Engineer: This site on protein adenylyltransferase mixes greasy side chains, charged groups and a strand with backbone available for hydrogen bonding. How does a binder cover the first without leaving the others short of partners?

The target is: MIQEFRKFVGFKVLEYFITHQSAEVHLKELSRRLKISPGSAKTYCDIFERDCILRVKRKGNLKLFTLNNDDFAVRELKKAYYATLLKELGIEKIAENCISLAIYGSFASGNFDEMSDLDILIIGEEEDVNRDLILELQEKLGREIQLTVLPYYRWEKMKKEGNKFAESVLRNYILIKGAEL

The starting minibinder is: HDFLADLLDFARSQGLSVIVNRRKGTINVYSGRGLRALQIYKQGDYYVVAVFKPSGKYNVIPLPIDPAEADRARRNLRIMKEKVREFNEEEAQ

Computed backbone of the complex, before any changes:
């Protein structure tokens, strides 16, 4: 799925900035890193700057491009990219017999960066969790995965009681598998 | 060097209790209030170490057994020890 998108140069440029959100790069460096022509790098960076996906910073004589993390469409692009990547990596399989499997926290809101942990809520039992696959996913993502596992009636009780954690999750989550939270 | 023994000795030094569940093949580490700080089991050539917060939220860290991976084991052990200290600090709050 993502590998097919990487065949398009514009996607390779976008992916670079989504996965290197603190990067400040000029066109020649980007061209070298992505192994694309300088003309292609210029074309897509100019398009993305025009559309407020990238910002330009000037440091001396250098024109540096960086991801515009303040833009709402950038946050949605980041969320969509990582949701698709996680699906490709098999995140659905970390809890095959769960009632619900969901992303919450900064990955659900789009406010994550390179240092952010991936927050996962599993409505189910610890026996449903494939921790070996979680180790594999952490390696492939270069990130820690933070797991909260709650049995169904504890989750339902937390919702009814207005538990602050439950309210926060319900405001913004991505359902990977199973019943809505 | 026995990195698992080192981790368990450290946990005991931090006031935690180590309980072996022979039926499930897990090692569990608890606070005096009964909250789980660690759960450990062997998977082939490494231990899977679940490291908990007092809230019950956790992540998993591998602890290699292979002597060729000793540097990775030392780094991961240091992280686990830090997480155990954090567990005790958060529980005390």
């Amino acid at each position: 799925m993502i590998q097919e998108f990487r065949k398009f140069v514009g996607f390779k440029v976008l992916e670079y900035f989504i996965t290197h959100q603190s990067a400040e790069v000029h066109l020649k460096e980007l061209s070298r890193r992505l192994k694309i022509s300088p003309g292609s790098a210029k074309t897509y960076c100019d398009i993305f700057e025009r559309d407020c996906i990238l910002r330009v910073k000037r440091k001396g004589n250098l024109k540096l491009f960086t991801l515009n993390n303040d833009d709402f469409a950038v946050r949605e692009l980041k969320k969509a990219y990582y949701a698709t990547l996680l699906k490709e990596l098999g995140i659905e399989k970390i809890a095959e017999n769960c009632i619900s499997l969901a992303i919450y926290g900064s990955f659900a809101s789009g406010n994550f960066d390179e240092m952010s942990d991936l927050d996962i809520l599993i409505i189910g039992e610890e026996e449903d969790v494939n921790r070996d696959l979680i180790l594999e996913l952490q390696e492939k993502l270069g990130r820690e995965i933070q797991l909260t596992v709650l049995p169904y009636y504890r989750w339902e009780k937390m919702k009814k009681e207005g538990n602050k954690f439950a309210e926060s999750v319900l405001r913004n989550y991505i359902l990977i598998k199973g019943a809505e939270l | 060097h026995d990195f698992l023994a080192d981790l368990l000795d450290f946990a005991r030094s931090q006031g935690l209790s180590v309980i072996v569940n022979r039926r499930k093949g897990t090692i569990n580490v608890y606070s005096g209030r009964g909250l789980r700080a660690l759960q450990i089991y062997k998977q082939g050539d490494y231990y899977v170490v679940a490291v908990f917060k007092p809230s019950g939220k956790y992540n998993v860290i591998p602890l290699p057994i292979d002597p060729a991976e000793a540097d990775r084991a030392r780094r991961n052990l240091r992280i686990m020890k830090e997480k155990v200290r954090e567990f005790n600090e958060e529980e005390a709050q």

Analyst: It lays its fifth strand against the target's strand and reaches nearby helices with its side chains. All structures and outcomes here are computed, not measured. The binder has 93 residues, so any higher number belongs to the target.

Engineer: In the first round, is the binder worse after Q39→T/G56→V than the start, our baseline?

Analyst: Yes, it is predicted to bind worse. In the baseline, Q39 hydrogen-bonds to target R131 and G56 grazes L147. The variant has no reliable pose, so I can only infer that threonine falls short or valine crowds the strand.

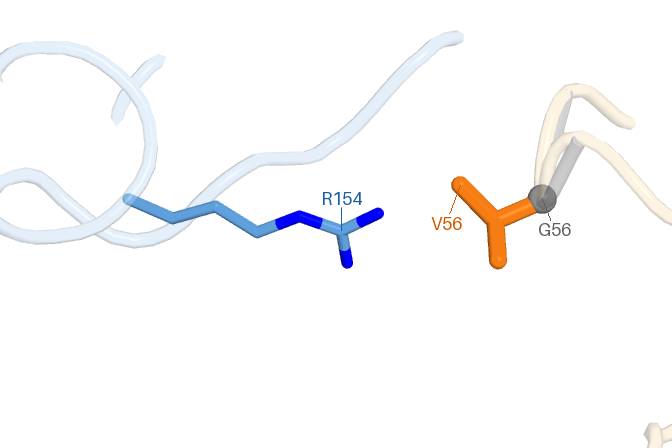
G56→V near target R154, with the old residue gray, the new one orange and target residues blue. The close-ups each come from a single predicted structure, whose polar contacts are dashed; some don't hold up in repeat predictions, and the text doesn't count them.

Engineer: Does Q39→L/V48→I lose affinity?

Analyst: Yes, predicted affinity drops, and its placement is uncertain. Leucine cannot make Q39's hydrogen bond, and isoleucine adds bulk where V48 rests against target R131 and L135. Either could be responsible.

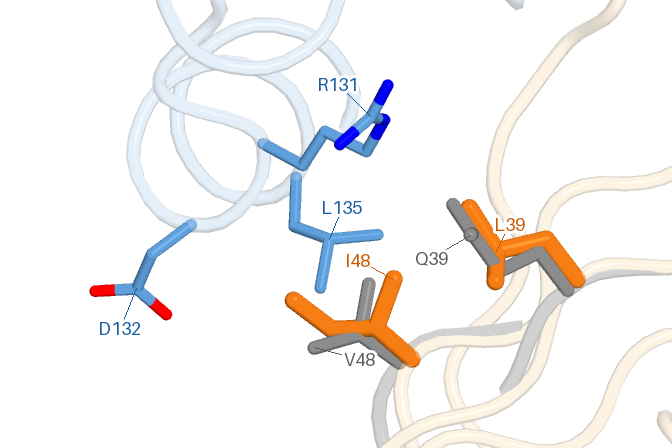
V48→I and Q39→L beside target R131, D132 and L135.

Engineer: Would V48→Q/Y58→L be preferred over the baseline?

Analyst: No, the baseline is predicted to bind far better. Y58, on strand five, pairs its backbone with target L147 and hydrogen-bonds to E126 and R131. Removing its ring and hydroxyl while making position 48 polar may explain why no convincing complex emerges.

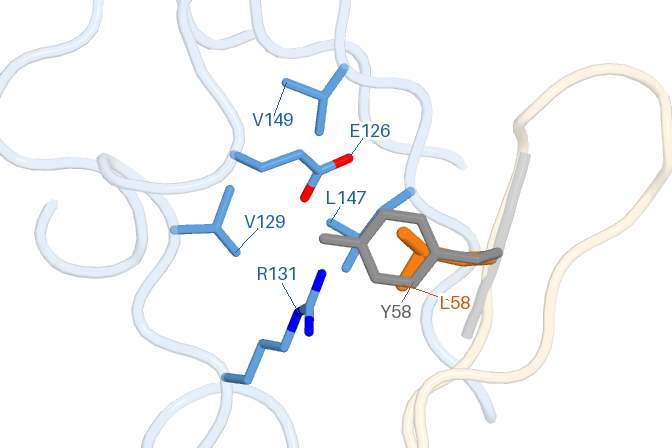
Y58→L laid onto the baseline pose, near target E126, R131 and L147.

Engineer: Is the binder worse after Y58→D/R72→Y?

Analyst: Yes, far worse in the prediction, with no dependable pose. Aspartate would put negative charge near target E126, while tyrosine removes the salt bridge from R72, on the binder's second helix, to E139.

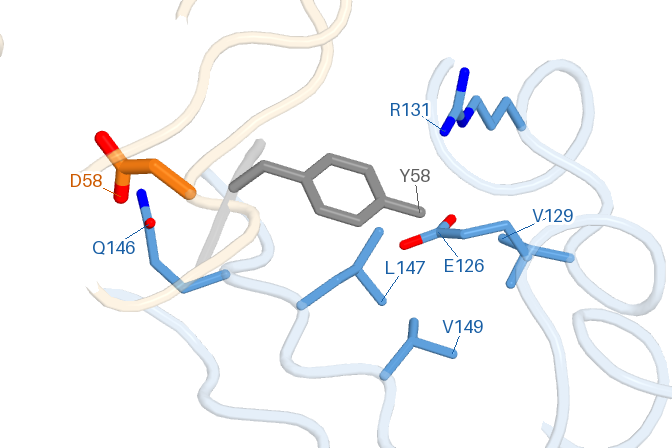
Y58→D laid onto the baseline pose, near target E126, R131 and L147.

Engineer: Does K57→V/V60→D lose affinity?

Analyst: Yes, computed affinity falls. K57 normally forms a salt bridge with target D119, and V60 nestles against R131, I134 and L135. The new arrangement is unresolved, but a carboxylate in that largely greasy patch is probably costly.

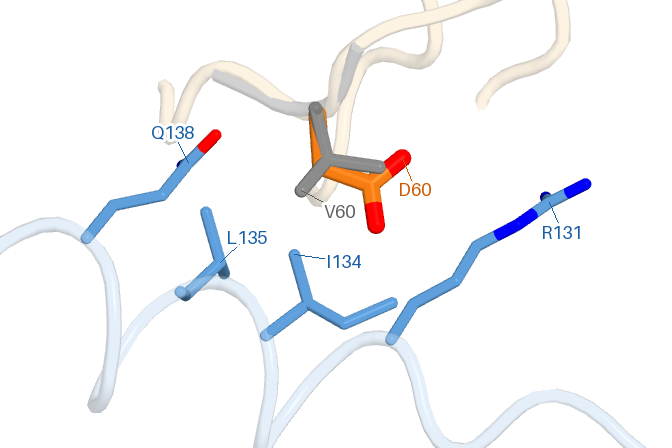
V60→D laid onto the baseline pose, among target R131, I134, L135 and Q138.

Engineer: Would K53→G/K57→I/R72→Y be preferred?

Analyst: No, predictions favor the baseline by a wide margin, and the variant cannot be placed reliably. It removes the charges that pair with target D119 and E139. K53 only brushes Q146, though glycine there could loosen the binder's fourth strand.

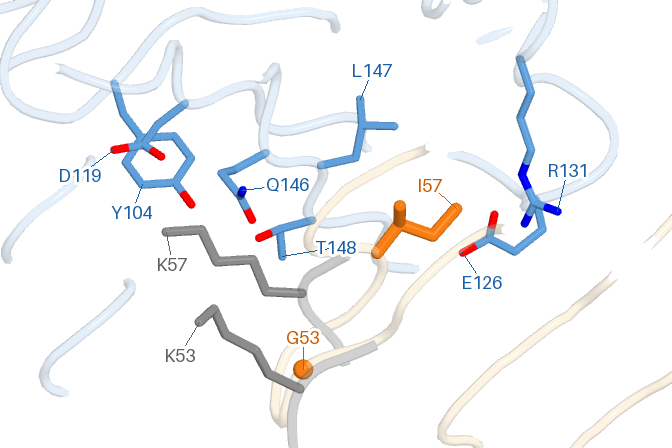
K57→I and K53→G with target D119, Q146 and T148.

Engineer: Is the binder worse after Q43→R/K83→Y?

Analyst: No, it is predicted to bind about the same. R43 adds a salt bridge to target D132, while position 83 trades its salt bridge with E144 for a hydrogen bond. The effects may cancel, and neither change is kept.

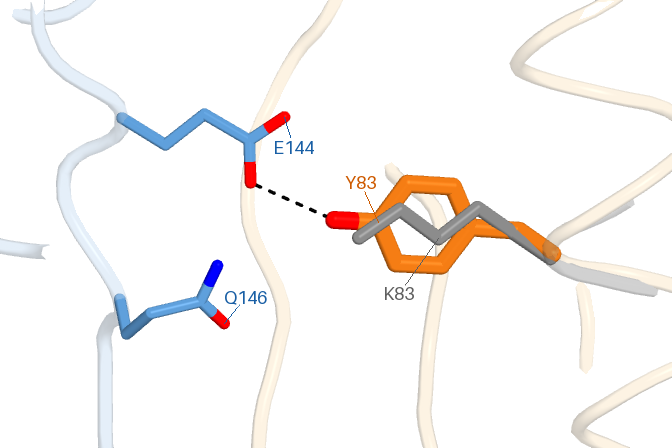
K83→Y beside target E144 and Q146.

Engineer: Does F52→L/I61→L lose affinity?

Analyst: No, modelled affinity is preserved. Position 52 loses its faint contact with target E126 and R131, and position 61 still skims L135. Y58's hydrogen bond to R131 and N59's packing against Q146 also go, apparently at little cost. The baseline stays.

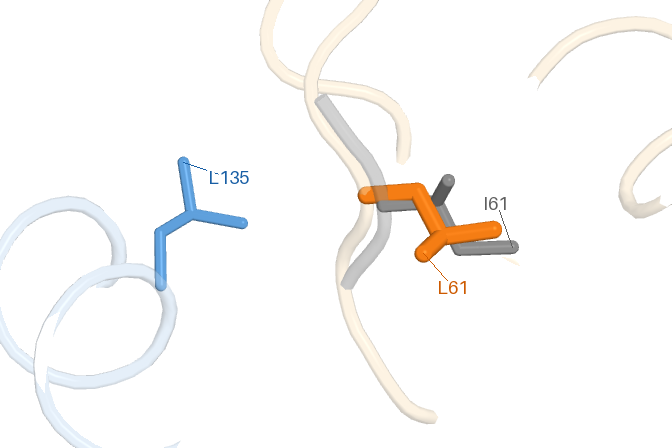
I61→L next to target L135.

Engineer: Would Q43→K/K57→I be preferred?

Analyst: No, neither is expected to bind better, so the baseline stands. K43 gains a salt bridge to target D132. I57 still touches Q146, but the bridges to D119 and E144 disappear, and N59 shifts to bond with I145's backbone. So K57→I is tolerable, at least in this company.

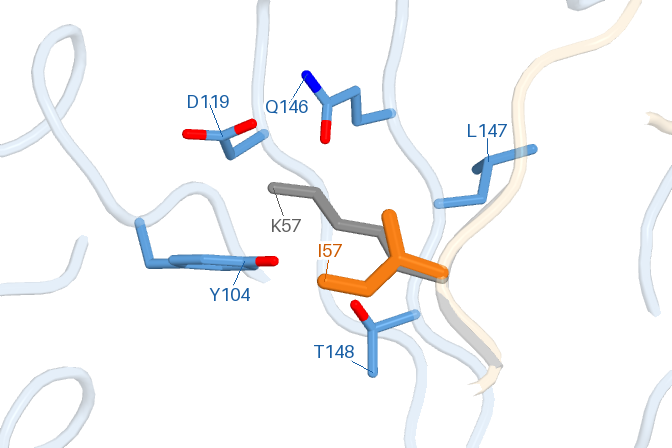
K57→I near target D119 and Q146.

Engineer: Is the binder worse after Q43→R/V48→L/K53→R?

Analyst: No, it is predicted to bind better and becomes the baseline. R43 pairs with target D132, L48 lies against R131 and D132, and binder Y41 gains a hydrogen bond to R131. R53 makes no lasting contact. Since Q43→R brought no net gain earlier, leucine may matter, but it is not tested alone.

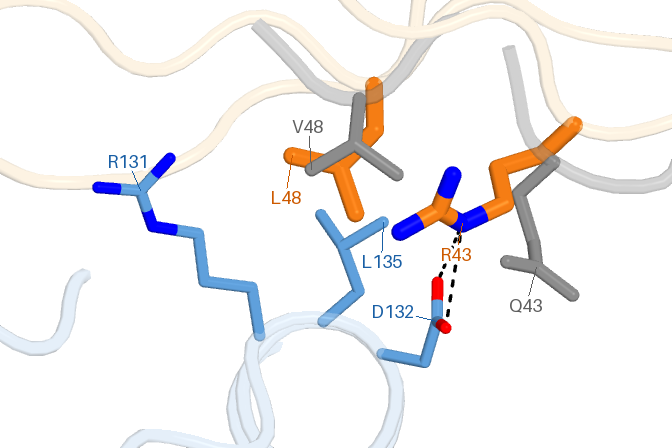
V48→L and Q43→R with target R131, D132 and L135.

Engineer: Does N59→K/V60→M/K83→Y lose affinity?

Analyst: Yes, the predicted loss is large, with no trustworthy pose. Methionine may be too long for V60's place against target I134 and L135. The changes also disturb N59's seat on Q146 and remove the bridge to E144, so the cause remains open.

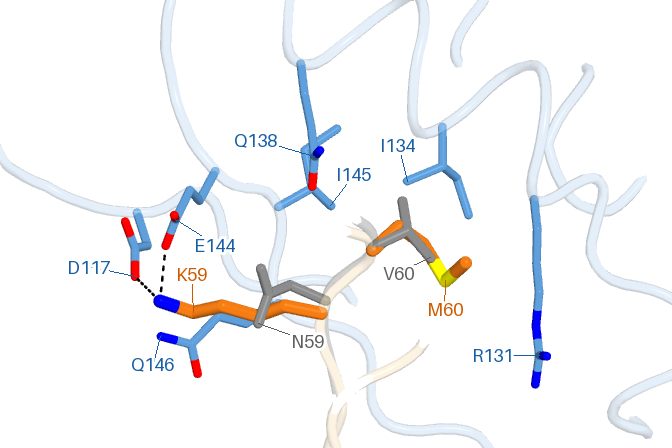
V60→M and N59→K near target I134, Q138, E144 and Q146.

Engineer: Would A50→V/E82→R be preferred?

Analyst: Yes, it is expected to bind better, and both changes carry forward. A50 hardly reaches target R131, whereas valine packs against it, plausibly filling a gap. Neither residue at 82 steadily touches the target. Elsewhere, contacts form with F165, V149 and E144, while the D119 bridge and Y58's hydrogen bond to R131 go.

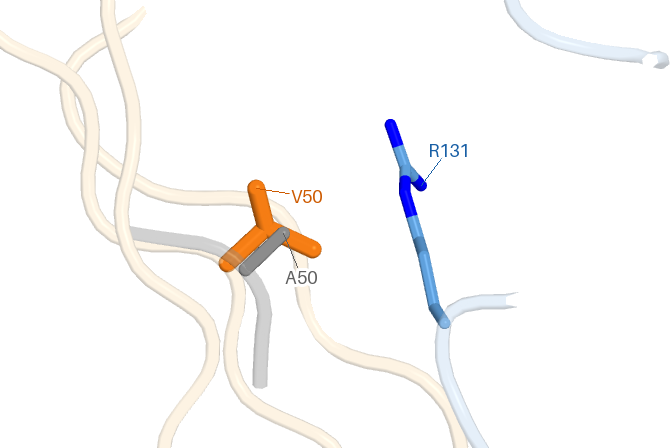
A50→V beside target R131.

Engineer: Is the binder worse after Q39→E/P62→S?

Analyst: No, it is predicted to bind far better, making a new baseline. On strand three, E39 turns a hydrogen bond with target R131 into a salt bridge. Serine touches L135 as proline did. The charge pair is the likelier explanation, although serine might also relax strand five.

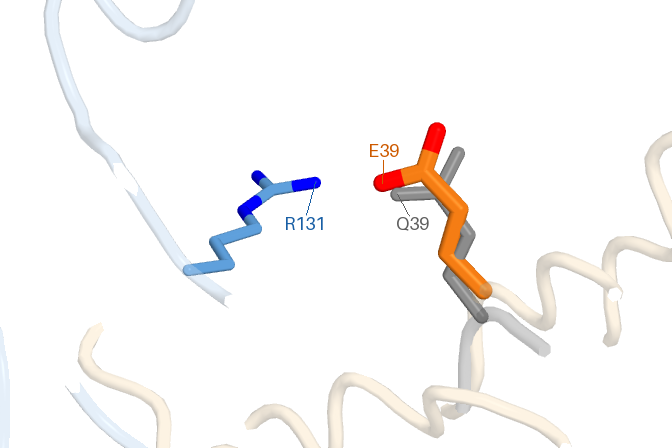
Q39→E beside target R131.

Engineer: Does Y58→K/V60→Y lose affinity?

Analyst: Yes, computed affinity falls sharply. K58 forms a salt bridge with target E126, and Y60 extends to V129 and L147. Yet E39's bridge to R131 disappears, along with V50's packing on R131 and L48's on D132. The large ring may gain its contacts by disrupting more valuable ones.

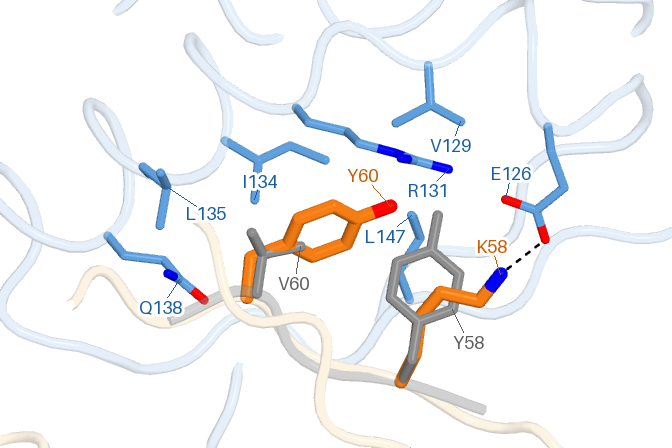
V60→Y and Y58→K among target E126, V129, R131 and L147.

Engineer: Would Y46→W/N59→S be preferred?

Analyst: No, the baseline is predicted to bind better. Tryptophan keeps contact with target L135 but loses tyrosine's hydrogen bond to D132. Serine still bonds to E144 but no longer to Q146 or I145's backbone, perhaps because it is shorter. Binder S62 also leaves L135.

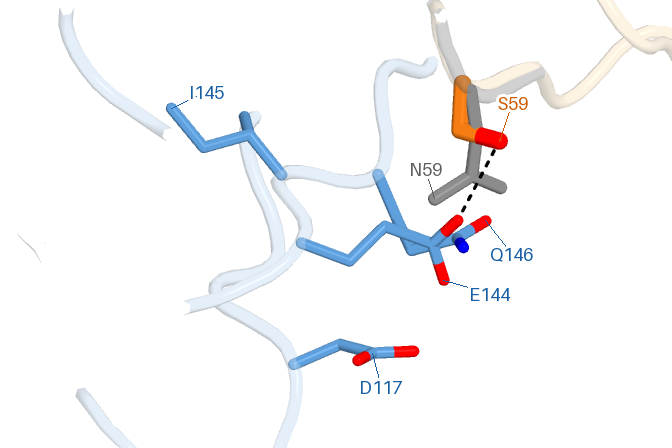
N59→S near target E144, I145 and Q146.

Engineer: Is the binder worse after Y58→M/R72→K?

Analyst: No, it is modelled to bind better, and both changes stay. M58 gives up the hydrogen bond to target E126, retains backbone pairing with L147, and packs against V129, R131 and L147. K72 keeps the E139 bridge. Binder F52 now meets E126 and P54's backbone bonds to R154, although Y46 loses its hydrogen bond and K57 its packing. Flexible methionine may let the strand settle more comfortably, but its effect is not isolated.

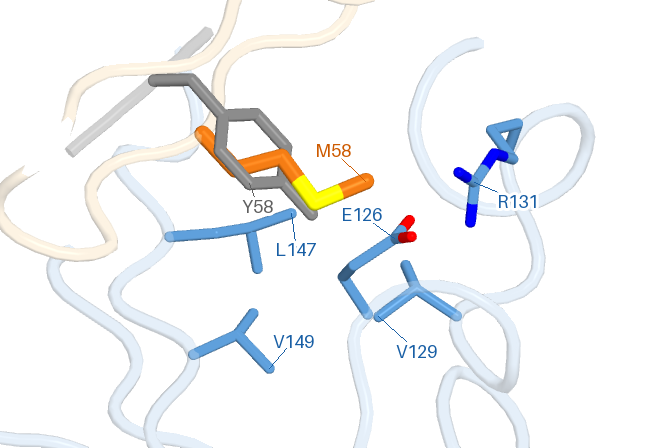
Y58→M among target E126, V129, R131, L147 and V149.

Engineer: Which design comes out best overall?

Analyst: That one, which is predicted to bind far better than the start. It carries Q39→E/Q43→R/V48→L/A50→V/K53→R/Y58→M/P62→S/R72→K/E82→R.

Its sequence is: HDFLADLLDFARSQGLSVIVNRRKGTINVYSGRGLRALEIYKRGDYYLVVVFRPSGKMNVISLPIDPAEADKARRNLRIMKRKVREFNEEEAQ

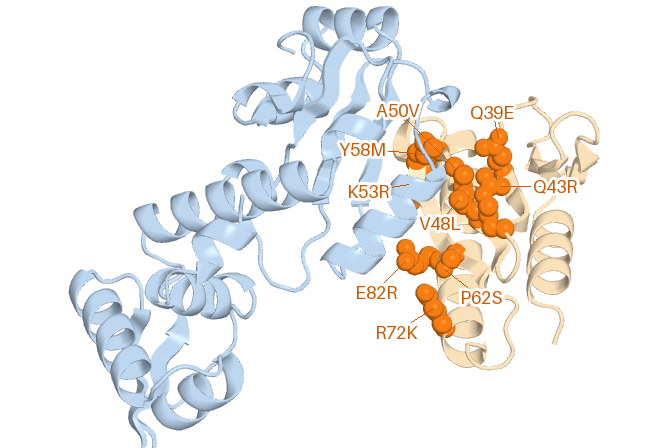
The final complex, with the target pale blue, the binder pale orange and side chains that differ from the start as orange spheres.

Engineer: What does this target want from a binder?

Analyst: The predictions favor surrounding target R131 with an acid at binder position 39 and moderately sized nonpolar side chains: L48, V50, M58 and V60. Together these also cover V129, I134 and L135, while the backbone at 56 and 58 pairs with V149 and L147. Around that core, the favored design has positive residues at 43, 72 and 83 facing D132, E139 and E144, tyrosine at 46 against L135, and asparagine at 59 bonding to E144 and Q146.

They disfavor variants with charge or extra bulk at 60, charge at 58, threonine or leucine at 39, or tyrosine at 72. Being nonpolar may not suffice at 58, since the leucine variant also fares badly. All of these changes come with others, so each preference is an inference. Above all, the predictions argue against adding contacts at the expense of those around R131.